Sequence lessons from minibinder mutants against a sigma factor 70 region 4 type 2 domain

The target is the RNA polymerase sigma factor 70 region 4 type 2 domain-containing protein from Kribbella.

Target sequence: MDDPRADIATLYRQTWPRLIGVLVSIGASRVDAELIAQEAYAKLFGRWDAICRFEDPEAWVRGVAVRTVVGRLGRRQVVARALARLNGGAPRRGPAGDVAGALAGMTPEQRAVVVLHEVMELPVDQIAVDLELPIGGVNARLARAWRALGLVHEDA

Starting minibinder sequence: MSEEEDKEIEKELEEEYKELLKSYGEIMKIYKKIEKLKDSGDDSDEKKEEIEKLEKEFREKSEKFRERLAKFLDKYAEFVRRKRARRRRRR

Here is the predicted structure of the unmutated complex.
């Protein structure tokens, strides 16, 4: 049985492309995604003695990176809305049946939940751990995202 | 393998880590230039070309950083294996 601590380089090489794909899918630019991923792995490296014993060290580093992207995009969205008000307009959402418009209308948290659930196929309880949300918070974001995409019956 | 050899390897790892920090600092400077240009709201062709040039430089330095980091991690993993093997064989 090999010592998991000896496999940190393997983890880094194998999980890097997958993590970049997740962060870009949530809405990070490629430049932001690479920066944020490297910072997440730096945190992993400093804690590797403890984290290598986890069942899924990739989940740990993914959680750090996704939370960082969500926080950063959220702050940019607030600033963009404030600037739009000063310039005499508010950002508009696309039509409800338009996927591109619906995705643009989602908050970064909603996009993160959708990407982790639909693309990474993670169960809700893992997404809750990744995002540091209660399970009800994950389900609420999924339901709102699905309504925005027109994928569920109208509740009214 | 002696404890003196372990100390030499640890010192090499520390020096490589310092070089990684310097390389990362260069990447962060480029990133901040890109961020500042994007925040200006100026979408002229000249600004777009400058951003594209900086983004190319960022990607090149980031790729080199990743290669250096992967080599550092290989050394670290080998060091950990050697220390564990020695502990198992100590009698």
């Amino acid at each position: 049985m090999d010592d998991p601590r000896a496999d940190i380089a393997t983890l880094y090489r194998q999980t890097w492309p997958r993590l970049i794909g997740v962060l870009v899918s949530i809405g990070a630019s490629r430049v932001d995604a690479e920066l944020i991923a490297q910072e997440a792995y730096a945190k992993l490296f400093g804690r590797w003695d403890a984290i290598c014993r986890f069942e899924d060290p990739e989940a740990w580093v993914r959680g750090v990176a996704v939370r960082t992207v969500v926080g950063r995009l959220g702050r940019r969205q607030v600033v963009a809305r404030a600037l739009a008000r000063l310039n005499g307009g508010a950002p508009r959402r696309g039509p409800a049946g338009d996927v591109a418009g619906a995705l643009a209308g989602m908050t970064p948290e909603q996009r993160a939940v959708v990407v982790l659930h639909e693309v990474m196929e993670l169960p809700v309880d893992q997404i809750a751990v990744d995002l540091e949300l209660p399970i009800g918070g994950v389900n609420a974001r999924l339901a709102r995202a699905w309504r925005a995409l027109g994928l569920v019956h109208e509740d009214a | 393998m002696s404890e003196e050899e372990d100390k030499e390897i640890e010192k090499e790892l520390e020096e490589e880590y310092k070089e990684l920090l310097k390389s990362y600092g260069e990447i962060m400077k480029i990133y901040k230039k890109i961020e500042k240009l994007k925040d200006s709201g100026d979408d002229s062709d000249e600004k777009k070309e400058e951003i594209e040039k900086l983004e190319k430089e960022f990607r090149e330095k980031s790729e080199k950083f990743r290669e250096r980091l992967a080599k550092f991690l290989d050394k670290y993993a080998e060091f950990v294996r050697r220390k564990r093997a020695r502990r198992r064989r100590r009698r």

Both the structures and the binding outcomes described here are computed estimates, and only experiments could confirm them.

The mutant L69W + L73E changes two leucines on the binder's helix 2. It is expected to be a weaker binder than the starting design, which therefore remains the template, meaning the best design so far. In the template, Leu69 packs on the target's Tyr12, while Leu73 sits against the target's Ile8, Ala9, Tyr12 and Phe45. The model gives no reliable placement for either new side chain. A charged glutamate probably suits that greasy surroundings poorly, though the pair cannot be separated.

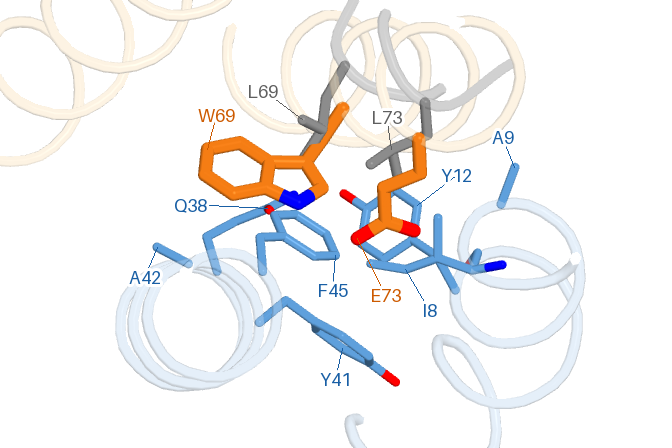
Close-up of L69W and L73E laid onto the template's pose, with the old side chains gray, the new ones orange and target residues including Ile8, Tyr12 and Phe45 blue. Here and below, any dashes link polar atoms that lie close in one sampled model; the text counts only contacts that most of the models share.

A70I + V80W enlarges two small side chains, also on helix 2. This mutant is expected to be a weaker binder, and the template is unchanged. Ala70 lies at the edge of contact with the target's Ala9, Tyr12 and Arg13, and Val80 has a similarly light touch on the target's Asp3 and Arg5. Neither replacement has a trustworthy modelled position. Added bulk may be hard to fit here, but the contacts cannot show which substitution matters more.

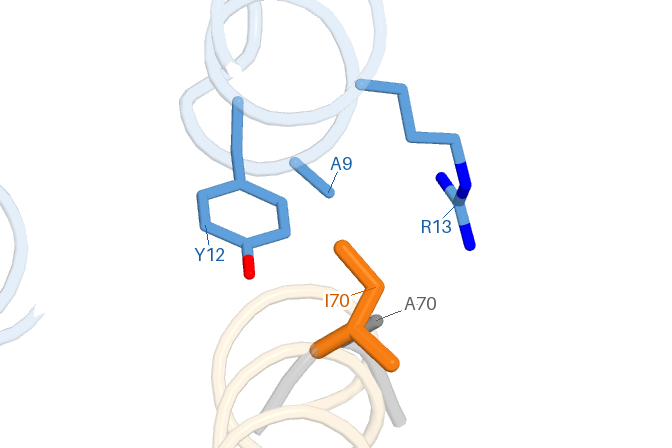
Close-up of A70I with the target's Ala9, Tyr12 and Arg13.

With M28R + Y31V, the substitutions move to helix 1. The outcome is a large drop: the mutant is expected to be a much weaker binder, and neither change is kept. Met28 packs on the target's Leu35. Tyr31 does more, packing on the target's Val31, Asp32 and Leu35 and hydrogen-bonding to Asp32 and Arg72. Valine cannot make side-chain hydrogen bonds, so losing the tyrosine is a plausible cause, but the new pose is uncertain and Arg28 arrives at the same time.

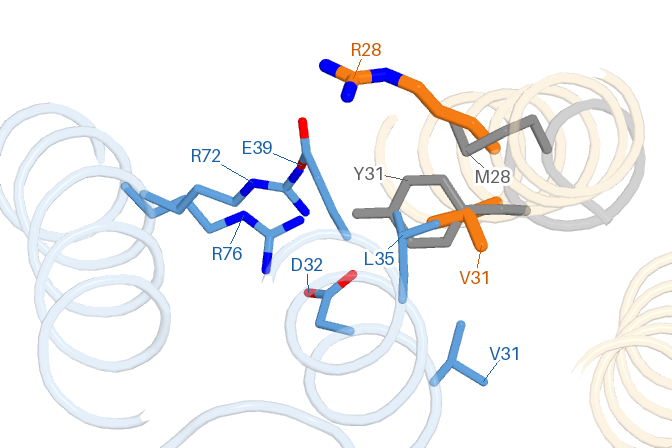
Close-up of M28R and Y31V with target residues including Val31, Asp32, Leu35 and Arg72.

Y31A + F58M again alters Tyr31, this time alongside a helix 2 phenylalanine. The pair is expected to be a weaker binder than the template, which stays in place. Phe58 packs on the target's Val31, close to where Tyr31 makes its own contacts. Alanine offers neither the aromatic ring nor the hydroxyl of tyrosine, which may explain part of the loss. How much comes from Met58 is unknown, since neither new side chain is placed with confidence.

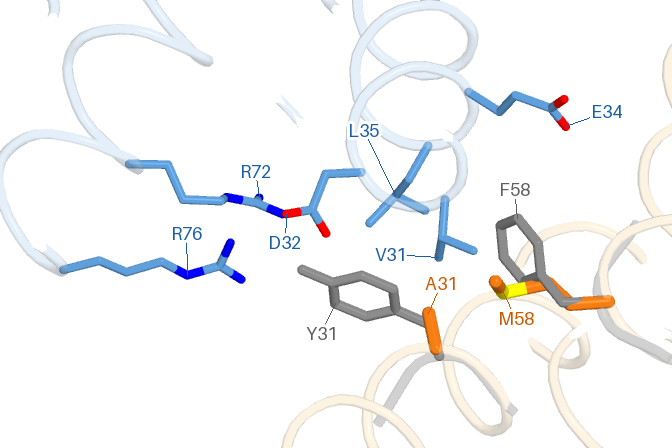
Close-up of Y31A and F58M laid onto the template's pose, with target residues including Val31, Asp32, Leu35 and Arg72.

In R59K + R81H, two helix 2 arginines are exchanged for other basic residues. The mutant is expected to be a much weaker binder, so both arginines remain. That size of effect is surprising from the contacts alone: Arg59 only grazes the target's Arg30 and Glu34, and Arg81 only grazes the target's Ala6 and Asp7. Histidine usually carries less positive charge than arginine, which may matter beside Asp7, but the modelled contacts do not account for the result.

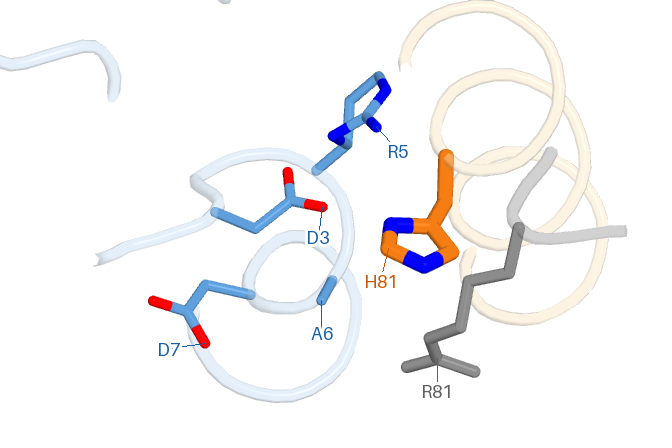
Close-up of R81H with the target's Asp3, Arg5, Ala6 and Asp7.

Y17W + L69F places a larger aromatic on helix 1 and an aromatic on helix 2. It is expected to be a far stronger binder, and both substitutions are carried forward into a new template. Tyr17 had no lasting contact with the target, whereas Trp17 packs on the target's Phe45. Phe69 keeps the contact with the target's Tyr12 that Leu69 had, and the binder's Tyr24 now also packs on the target's Glu39. More aromatic surface probably helps, although the two changes were not tested apart.

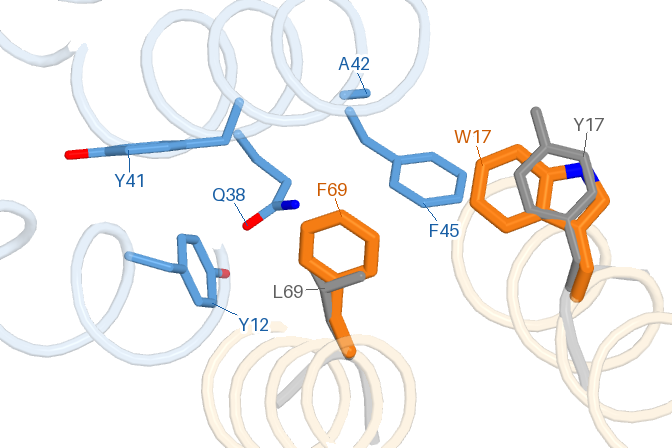
Close-up of Y17W and L69F with target residues including Tyr12, Tyr41, Ala42 and Phe45.

E55R + L73Q swaps a charge and introduces a polar side chain, both on helix 2. This mutant is expected to be a much weaker binder, and the template holds. Glu55 packs on the target's Val31, while Leu73 fills its place among Ile8, Ala9, Tyr12 and Phe45 of the target. The replacements have no dependable pose. Glutamine is uncharged but still polar, so a poor match to this mostly hydrophobic patch is a reasonable inference, with the share due to Arg55 unresolved.

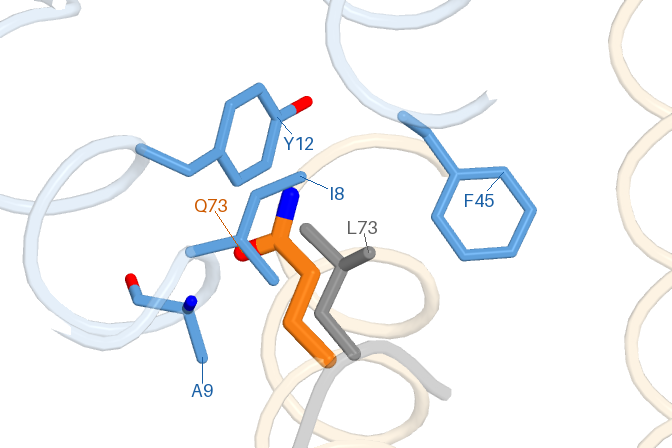
Close-up of L73Q laid onto the template's pose, with the target's Ile8, Ala9, Tyr12 and Phe45.

F69Y + R81K makes two conservative-looking changes on helix 2. The mutant is nonetheless expected to be a weaker binder, and Phe69 and Arg81 are retained. Tyr69 still packs on the target's Tyr12. Arg81, which in this template forms a salt bridge with the target's Asp7, becomes a lysine that merely skims Asp3. Tyr24 also loses its packing on the target's Glu39. The lost salt bridge may contribute, but the added hydroxyl at position 69 cannot be ruled out.

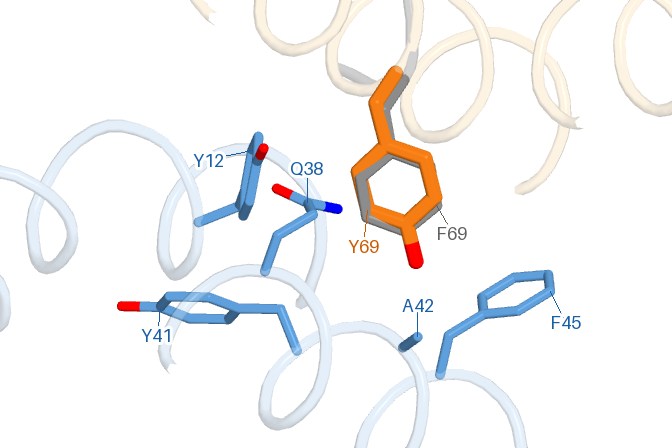
Close-up of F69Y with target residues including Tyr12, Tyr41, Ala42 and Phe45.

Y24V + A70L shrinks a helix 1 aromatic and enlarges a helix 2 alanine. It is expected to be a much weaker binder, leaving the template as it was. Tyr24 packs on the target's Leu35 and Glu39 and hydrogen-bonds to Glu39; Val24 keeps no steady contact. Leu70, by contrast, extends the packing from the target's Tyr12 to Ala9 and Arg13. The smaller residue at position 24 probably gives up useful surface, and the extra contacts at position 70 do not rescue the pair.

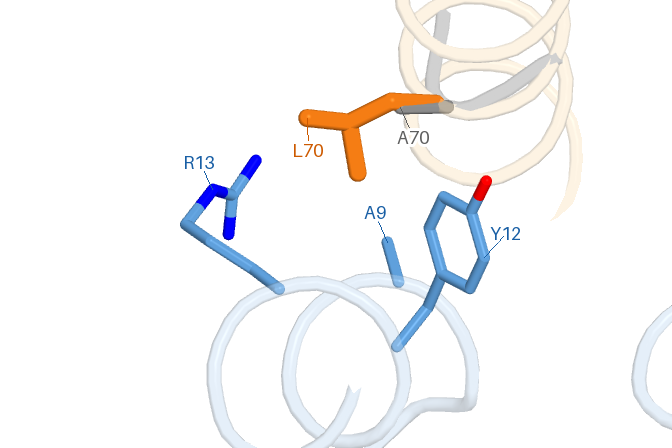
Close-up of A70L with the target's Ala9, Tyr12 and Arg13.

F58G + F69M removes two aromatic rings from helix 2. The result is again expected to be a much weaker binder, and both phenylalanines stay. Phe58 packs on the target's Val31 and Phe69 on the target's Tyr12. Glycine has no side chain with which to replace the first contact, and methionine lacks the second ring. Loss of hydrophobic surface is a likely factor, but the new poses are unreliable and the two effects are entangled.

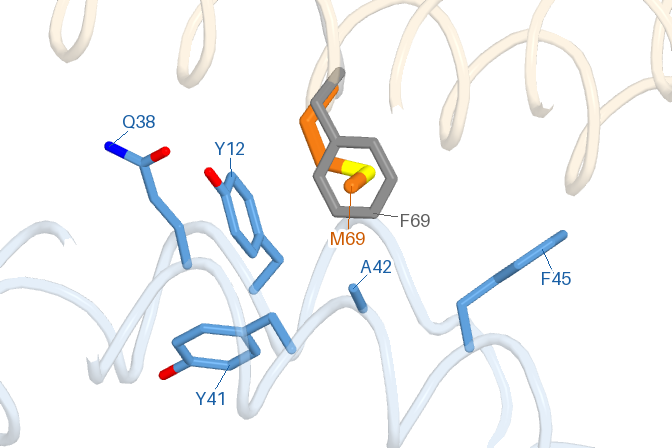
Close-up of F69M with target residues including Tyr12, Gln38, Tyr41 and Phe45.

E35F + E55P replaces one glutamate on each helix. The mutant is expected to be a weaker binder, so neither substitution is adopted. Glu35 forms a salt bridge with the target's Arg76, though it also lies near the like-charged Asp32; Phe35 has only slight contact with Arg76. At position 55, packing on the target's Val31 becomes marginal. Proline commonly disturbs helices, making E55P a plausible contributor, but this pair does not isolate it.

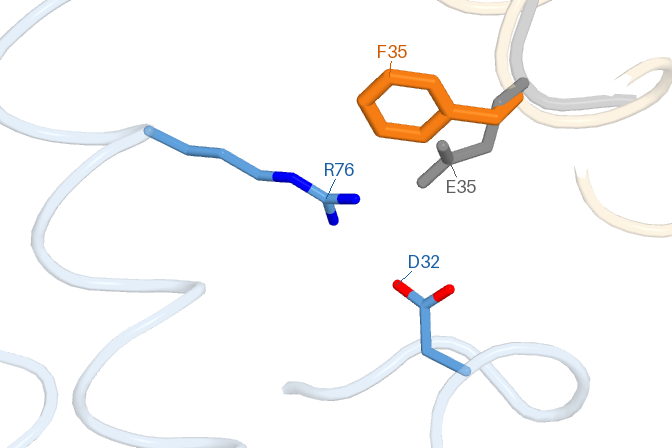
Close-up of E35F with the target's Asp32 and Arg76.

A70V + D74L puts more hydrophobic bulk on helix 2 and removes a negative charge. It is expected to be a much weaker binder, and the template persists. Val70 retains contact with the target's Tyr12 and adds Arg13. Asp74 gives up a salt bridge with that same Arg13, and Leu74 packs on the target's Ala9 instead. Losing the opposite charge beside an arginine may be costly, although A70V could also play a part.

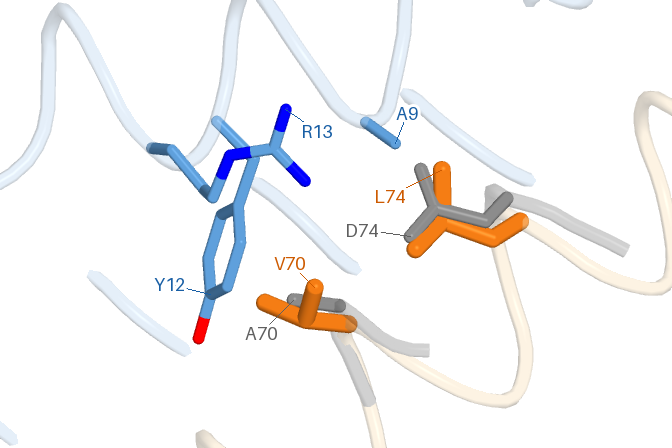
Close-up of A70V and D74L with the target's Ala9, Tyr12 and Arg13.

M28R + R66Y puts an arginine on helix 1 and takes one from helix 2. This mutant is expected to be a stronger binder, and both changes join the template. Arg28 preserves packing on the target's Leu35. Arg66 had packed on the target's Trp16 and bridged to Glu34; Tyr66 gives up the salt bridge but packs on both Tyr12 and Trp16. An aromatic side chain plausibly suits these aromatic neighbors. Trp17 and Tyr24 also gain contacts, with Ala42 and Gln38 respectively, while Tyr24 loses its hydrogen bond to Glu39.

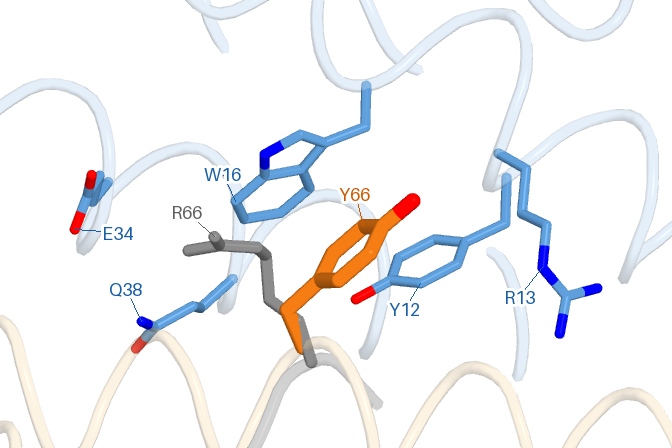
Close-up of R66Y with target residues including Tyr12, Trp16, Glu34 and Gln38.

Y24F + Y66L leaves one ring in place on helix 1 and removes another on helix 2. The mutant is expected to be a weaker binder, and the two tyrosines remain. Phe24 reproduces the packing of Tyr24 on the target's Leu35, Gln38 and Glu39. Leu66 still meets the target's Trp16 but no longer Tyr12. The lost aromatic contact is one possible reason, though the hydroxyl removed from position 24 may also count.

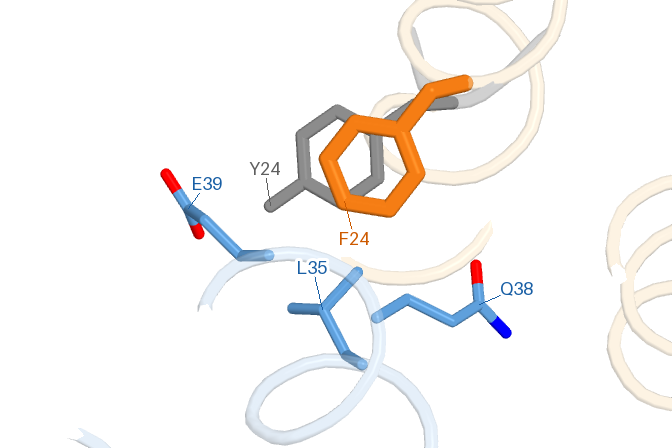
Close-up of Y24F with the target's Leu35, Gln38 and Glu39.

E35N + K48R trades a charged residue for a neutral one on helix 1 and one basic residue for another on helix 2. The mutant is expected to bind about as well as the template, which is not replaced. Asn35 loses the salt bridge with the target's Arg76 and keeps only a light contact. Position 48 has no steady target contact before or after. The salt bridge therefore seems to add little here, unless K48R offsets its loss.

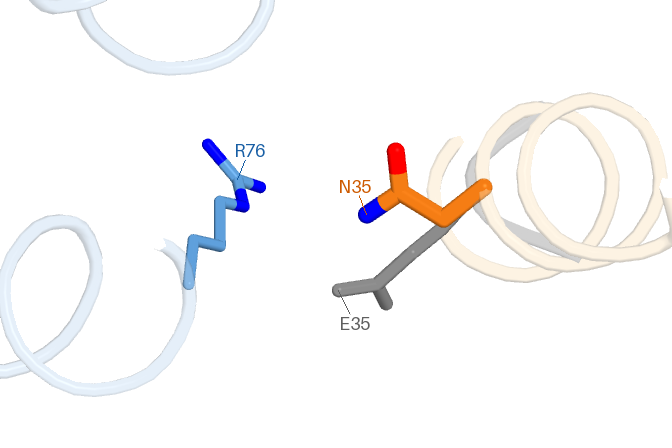
Close-up of E35N with the target's Arg76.

Y24K + A77P changes an aromatic on helix 1 and an alanine on helix 2. This mutant, too, is expected to be about as strong a binder as the template, and it is not carried forward. Lys24 exchanges packing on the target's Leu35, Gln38 and Glu39 for a salt bridge with Glu39 and contact with Ala42. Pro77 loses the packing of Ala77 on the target's Ala6. Opposite charges may compensate for the missing ring at position 24, but the balance between the two changes is unclear.

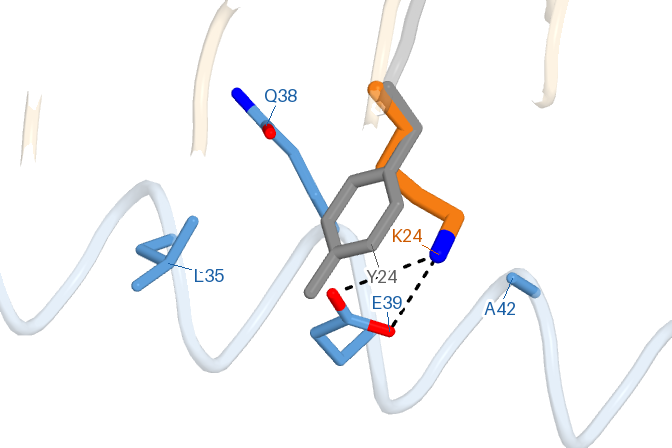
Close-up of Y24K with the target's Leu35, Gln38, Glu39 and Ala42.

The best design overall is thus the starting protein with Y17W, L69F, M28R and R66Y, and it is expected to be a far stronger binder than the start.

Final sequence: MSEEEDKEIEKELEEEWKELLKSYGEIRKIYKKIEKLKDSGDDSDEKKEEIEKLEKEFREKSEKFYERFAKFLDKYAEFVRRKRARRRRRR

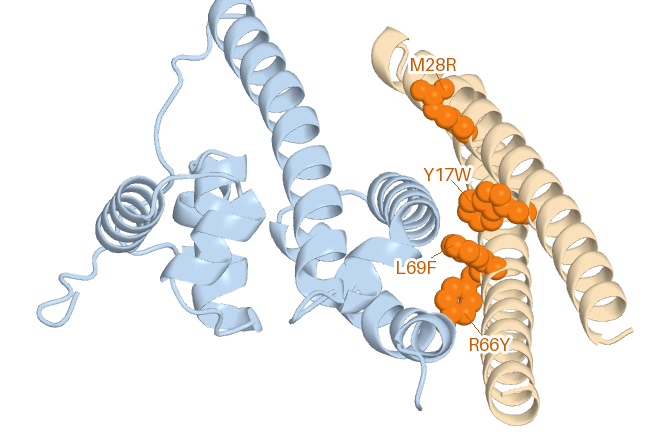
The whole final complex, with the target pale blue, the binder pale orange and the side chains that differ from the start shown as orange spheres.

The predictions favor a binder that lays two helices across this target with aromatic and hydrophobic side chains at their center. On helix 2, Leu73 should stay hydrophobic: both polar replacements came in weaker mutants. Phe69 is the favored choice beside the target's Tyr12, with tryptophan, tyrosine and methionine all appearing in weaker pairs, and Tyr66 suits the neighboring Tyr12 and Trp16. Phe58 is best kept, as is Ala70, where every larger residue tried accompanied a loss.

On helix 1, Trp17 reaches the target's Phe45 and Ala42, and Tyr31 combines packing with hydrogen bonds that valine and alanine cannot supply. Position 24 appears to accept tyrosine or, more tentatively, lysine near the target's Glu39, but not a small valine. Arg28 is compatible with the target's Leu35 when Tyr31 is intact.

Charge deserves selective care. Asp74 opposite the target's Arg13 and Arg81 near its acidic residues are worth preserving, while Glu35 looks more replaceable. The main things to avoid are polar groups at position 73, extra bulk at position 70 and the loss of aromatic rings at positions 31, 58 and 69. Because substitutions were made in pairs, these remain cautious preferences rather than isolated effects.